Mutations in a minibinder designed against ribosomal protein L29

The target was 50S ribosomal protein L29 from Acidobacteriota: MAFMGGSAYAMANSLTDGYILPSPVNLKRLTTEELRELQFEVEKLLRDLRGIIPDQADSLALQKRNQRLMRLQQALSVIASFASLRARGRA

The starting minibinder was: HMTEEELEDDIEYAIQKILFKINRLIHNAENPGELSEREVRTAIKAIRKKIRILKRLIKKLKEAQQ

The predicted pose of the binder on its target:
């Protein structure tokens, strides 16, 4: 085991900021329980970010928000797909 | 005995860990005070160690591809 960053929270934030890329190589090192923890933290960050209404006149803030949303959406998609494949490989 | 695919996965993982630590050091350089001097030195030592591991994995991959 090892969450890159030391915790599911730290790893999820690093995915948001682009310091870690979502990939099967990073995810396969996680146990099933750790993968669920990571998915929860990513889902929470996505919900929190969607709930923040940025100043529409601040184009830099809008760009940064869109980048973070895209990274979180991609990370969640990869995590969900990987978790599904792992569950089926046990059948 | 490792397959070529297993070596490729280990190489990608080693690269990701190196990049993660480098990005933290870049962030620290842009935002002084977030990491102590000791933490910076420890991170640099960790990067050097991981680069040695990466070089060994690349050598093994080249040998497997003969």

All structures here were modeled, and every statement about binding is a prediction drawn from scoring those models rather than a measurement.

The first mutant put glutamate in place of Tyr13, in the binder's first helix, and computed binding went down. Neither it nor the starting design settled convincingly on the target, so the cost of trading an aromatic ring for a negative charge could not be traced to any contact.

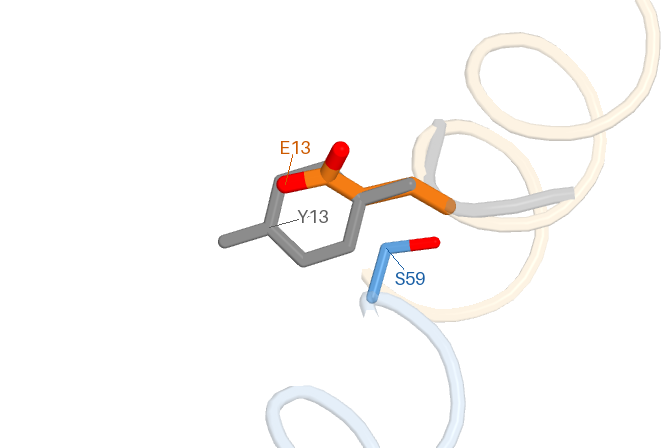
Glutamate in place of Tyr13 near target Ser59, with the old binder laid onto the new pose, the old side chain gray, the new one orange and target residues blue. Each close-up shows one of several predicted models, with close polar atoms joined by dashes; the discussion ignores those that don't recur across predictions.

Tryptophan in place of Tyr13 was predicted to impair binding as well. The larger ring left the binder's placement uncertain, with no dependable contacts to explain the result.

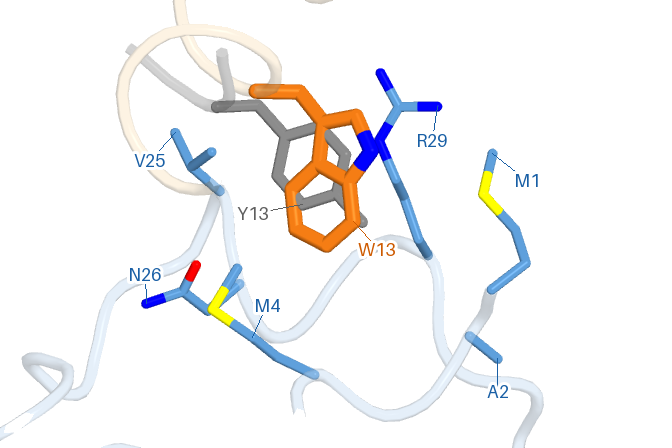
Tryptophan in place of Tyr13, with target Met4, Val25, Asn26 and Arg29.

With glycine in place of Gln16, predicted affinity fell. Glycine tends to destabilize a helix, which may have mattered, but there was still no reliable interface to inspect.

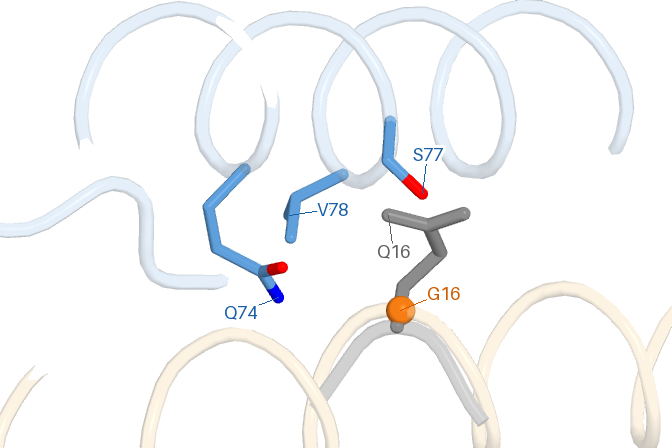
Glycine in place of Gln16 near target Gln74, Ser77 and Val78, with the old binder laid onto the new pose.

Glutamate in place of Asp10, together with methionine in place of Ile26, left computed binding about the same. These first-helix mutations preserved charge and hydrophobic character, respectively, and the docking remained unresolved. The starting sequence stayed the best design so far.

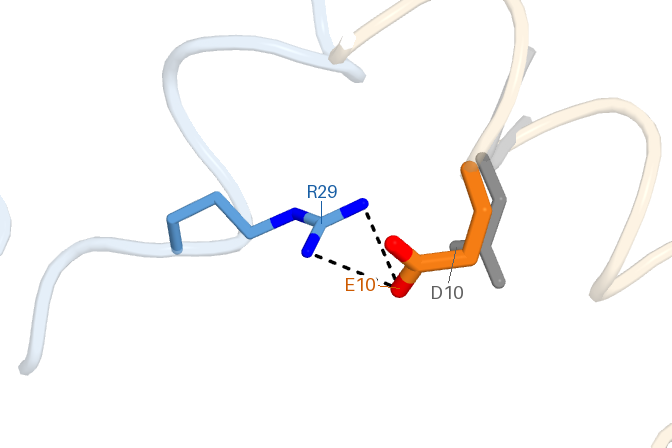
Glutamate in place of Asp10, with target Arg29.

The next mutant combined valine in place of Phe20 with histidine in place of Asn23, and predicted affinity rose. A credible complex now appeared, with the first helix against the target. Val20 rested on target Met4 and Ile20. His23 hydrogen-bonded to target Ser14 and Asp17 and lay against them and Tyr19. A compact hydrophobe beside a ring that can donate and accept hydrogen bonds plausibly suited this mixed surface, though neither mutation could be credited alone. Both were carried forward.

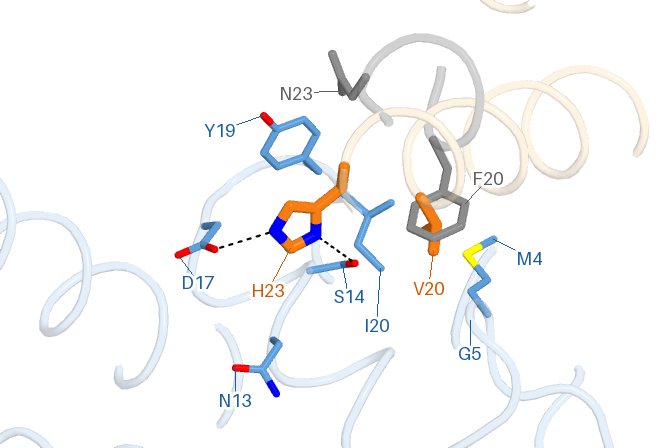
Valine in place of Phe20 and histidine in place of Asn23, with target Met4, Ser14, Asp17, Tyr19 and Ile20.

Isoleucine in place of Leu19, paired with serine in place of Lys21, was predicted to improve binding. Ile19 leaned on target Tyr19 as the leucine had, and neither lysine nor serine at position 21 touched the target consistently. Elsewhere, binder Asp9 gained a salt bridge to target Arg29, and Val20 reached target Ser14. The helix may have seated a little differently, although which mutation was responsible is unknown. This became the best design so far.

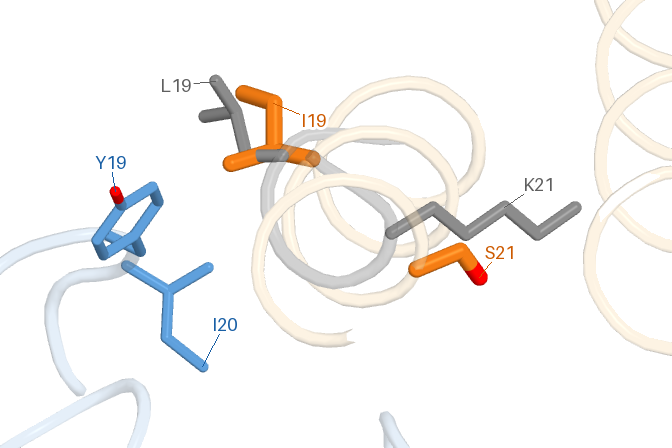
Isoleucine in place of Leu19 and serine in place of Lys21, with target Tyr19 and Ile20.

When methionine in place of Tyr13 was combined with tyrosine in place of Ile19, computed binding went down sharply. Tyr13 had covered target Met4, Val25, Asn26 and Arg29 and hydrogen-bonded to the backbone of Ala2, while Ile19 had met target Tyr19. The mutant no longer docked reliably. Losing a broad ring at 13, crowding position 19, or both could have been the cause.

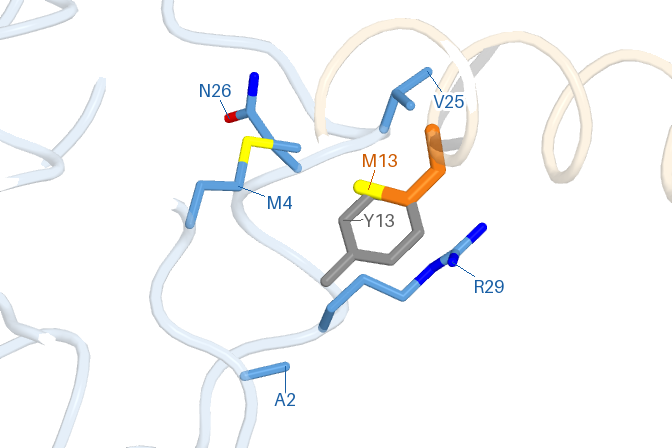
Methionine in place of Tyr13, laid onto the earlier design's pose, with target Ala2, Met4, Val25, Asn26 and Arg29.

Methionine in place of Gln16 was far inferior by the computed score. The glutamine had fitted against target Met4 and Ile20 while hydrogen-bonding to Asn26, and without it the model lost its well-defined binding mode. Methionine has similar reach but no amide, which suggests that this site needed the polar tip as well as the packing.

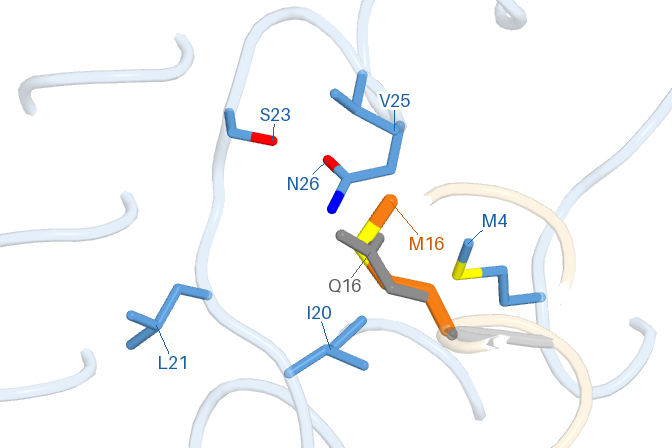
Methionine in place of Gln16, laid onto the earlier design's pose, with target Met4, Ile20 and Asn26.

Valine in place of Ile47 made no real difference to predicted affinity. In the second helix, neither residue made lasting contact with the target, and the isoleucine stayed.

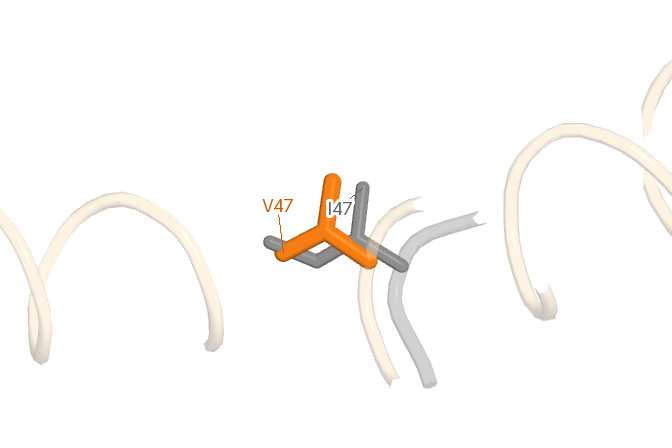
Valine in place of Ile47, with no target residue close enough to be drawn.

Arginine in place of Tyr13, along with asparagine in place of His23, was predicted to impair binding severely. No trustworthy pose remained. The mutant gave up both the tyrosine's packing and the histidine's hydrogen bonds to target Ser14 and Asp17, and the new arginine may also have been repelled by target Arg29. These effects could not be separated.

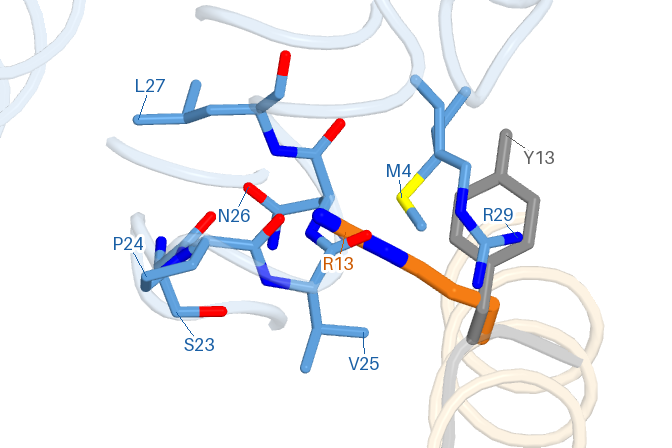
Arginine in place of Tyr13, laid onto the earlier design's pose, with target Met4, Val25, Asn26 and Arg29.

Computed binding went down with leucine in place of Val20. Leucine kept the contacts with target Met4 and Ile20 but touched Tyr19 instead of Ser14. Meanwhile, binder Ile19 lost target Tyr19, Gln16 lost target Ile20, and Asp9 lost its salt bridge to target Arg29. The longer side chain probably nudged the helix out of position, an idea consistent with the uncertain docking of the early designs carrying the bulkier phenylalanine.

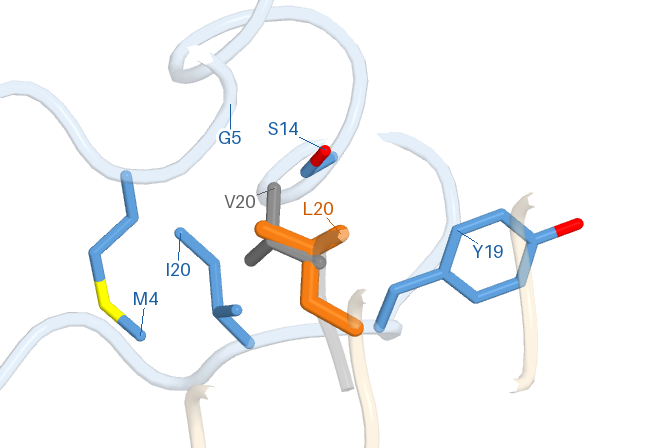
Leucine in place of Val20, with target Met4, Ser14, Tyr19 and Ile20.

With asparagine in place of Lys17, predicted affinity rose substantially, making this the best design so far. Both side chains lay against target Met4, and the only other change was that binder Tyr13 stopped packing against target Asn26, so the contacts did not explain the gain. A short, neutral amide may simply be easier than a long, charged lysine to accommodate beside methionine.

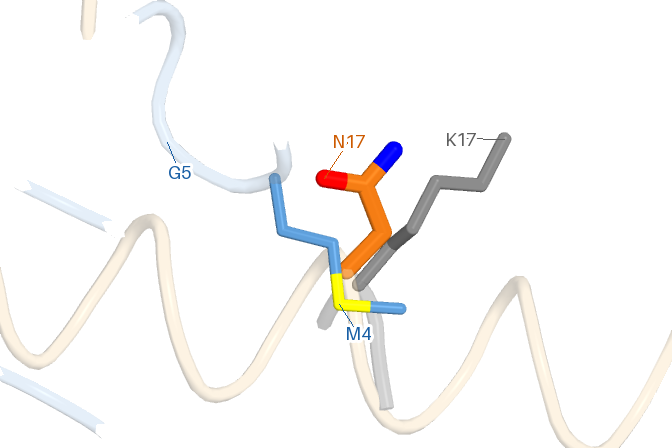
Asparagine in place of Lys17, with target Met4 and Gly5.

Serine in place of Asp9 was inferior by the computed score. The aspartate had formed salt bridges with target Lys28 and Arg29, whereas serine offered only a hydrogen bond to Lys28. Binder His27 gained a hydrogen bond to target Tyr9, but this apparently did not make up for the lost charge pairing.

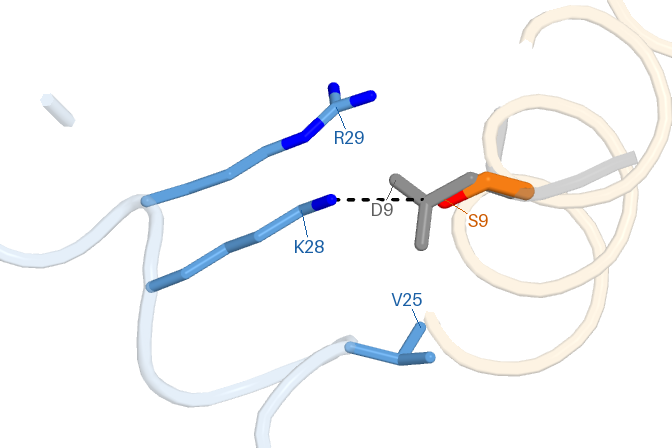
Serine in place of Asp9, with target Val25, Lys28 and Arg29.

Glycine in place of Asp9, together with isoleucine in place of Glu34, was predicted to impair binding. Glycine merely grazed target Val25 and Arg29 and formed no salt bridges. In the loop between the binder's helices, Glu34 had hydrogen-bonded to target Tyr9, and isoleucine found no stable partner. Either loss could have contributed, though the result agreed with the serine mutant in favoring an acid at position 9.

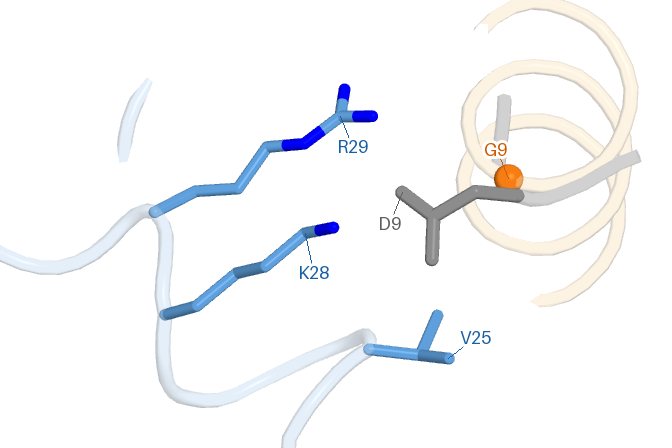
Glycine in place of Asp9, with target Val25, Lys28 and Arg29.

Computed binding was essentially unchanged by valine in place of Ile19. The smaller branched side chain still reached target Tyr19. Binder Tyr13 regained contact with target Asn26 and Glu34 settled against target Tyr9, without evident benefit, so isoleucine was retained.

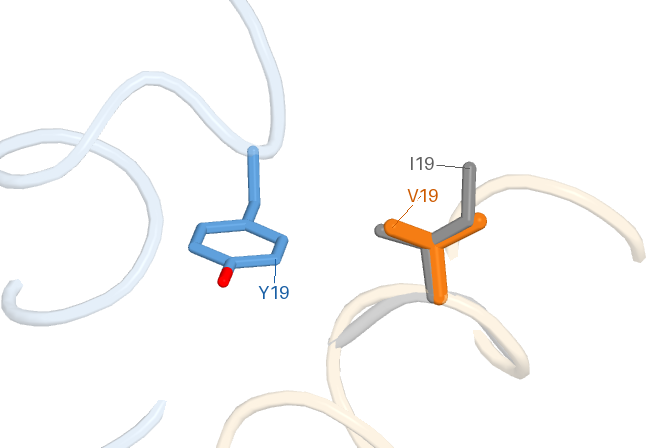
Valine in place of Ile19, with target Tyr19.

Tryptophan in place of Tyr13, now made in the best design so far, was predicted to improve binding and was kept. The indole covered target Met4, Val25 and Arg29 as tyrosine had, but without the hydrogen bond to the Ala2 backbone. Binder Asp9 also lost its salt bridge to Arg29. Farther along, Val20 reached target Ala10, His27 hydrogen-bonded to target Tyr9, and Glu34 packed against that same ring. The identical mutation had lowered predicted affinity in the starting design, so the larger ring probably paid off only once other residues held the helix in place.

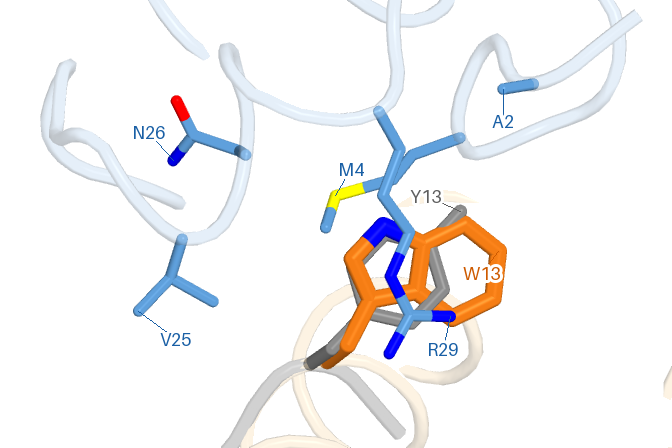
Tryptophan in place of Tyr13, with target Ala2, Met4, Val25, Asn26 and Arg29.

That mutant was the best design overall, with a confidently modeled interface and far higher predicted affinity than the start. It carried Trp13, Asn17, Ile19, Val20, Ser21 and His23: HMTEEELEDDIEWAIQNIIVSIHRLIHNAENPGELSEREVRTAIKAIRKKIRILKRLIKKLKEAQQ

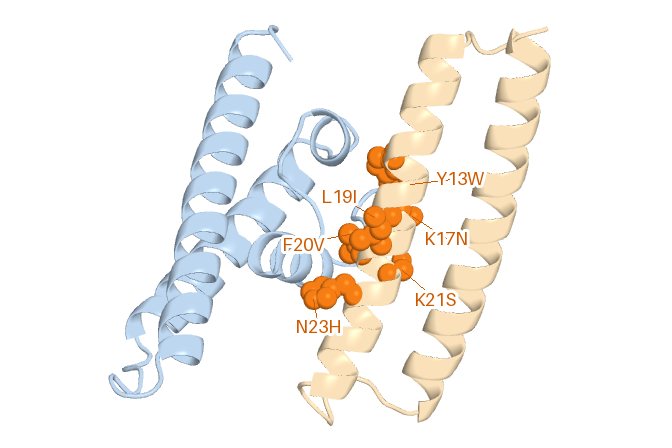
The final complex, with the target pale blue, the binder pale orange and the side chains that differ from the start as orange spheres.

For this target, the predictions favored a single helical face wrapped around target Met4. They preferred a broad aromatic at binder position 13 over target Met4, Val25 and Arg29, glutamine at 16 to hydrogen-bond with target Asn26, and asparagine at 17, which in the final model also bonded to the backbone of target Gly5. Compact valine suited position 20 against target Met4 and Ile20, and either isoleucine or valine served at 19 against target Tyr19.

Polar contacts flanked this center. At one end, the final model paired binder Asp9 with target Lys28 and Asp10 with target Arg29. At the other, His23 bonded to target Ser14 and Asp17, while His27 and Glu34 engaged target Tyr9. The predictions argued against removing the acid at 9, the amide at 16 or the ring at 13, and against lysine at 17 or extra bulk at 20. Tyrosine at 19 and asparagine at 23 were also suspect, though each was introduced only alongside another mutation.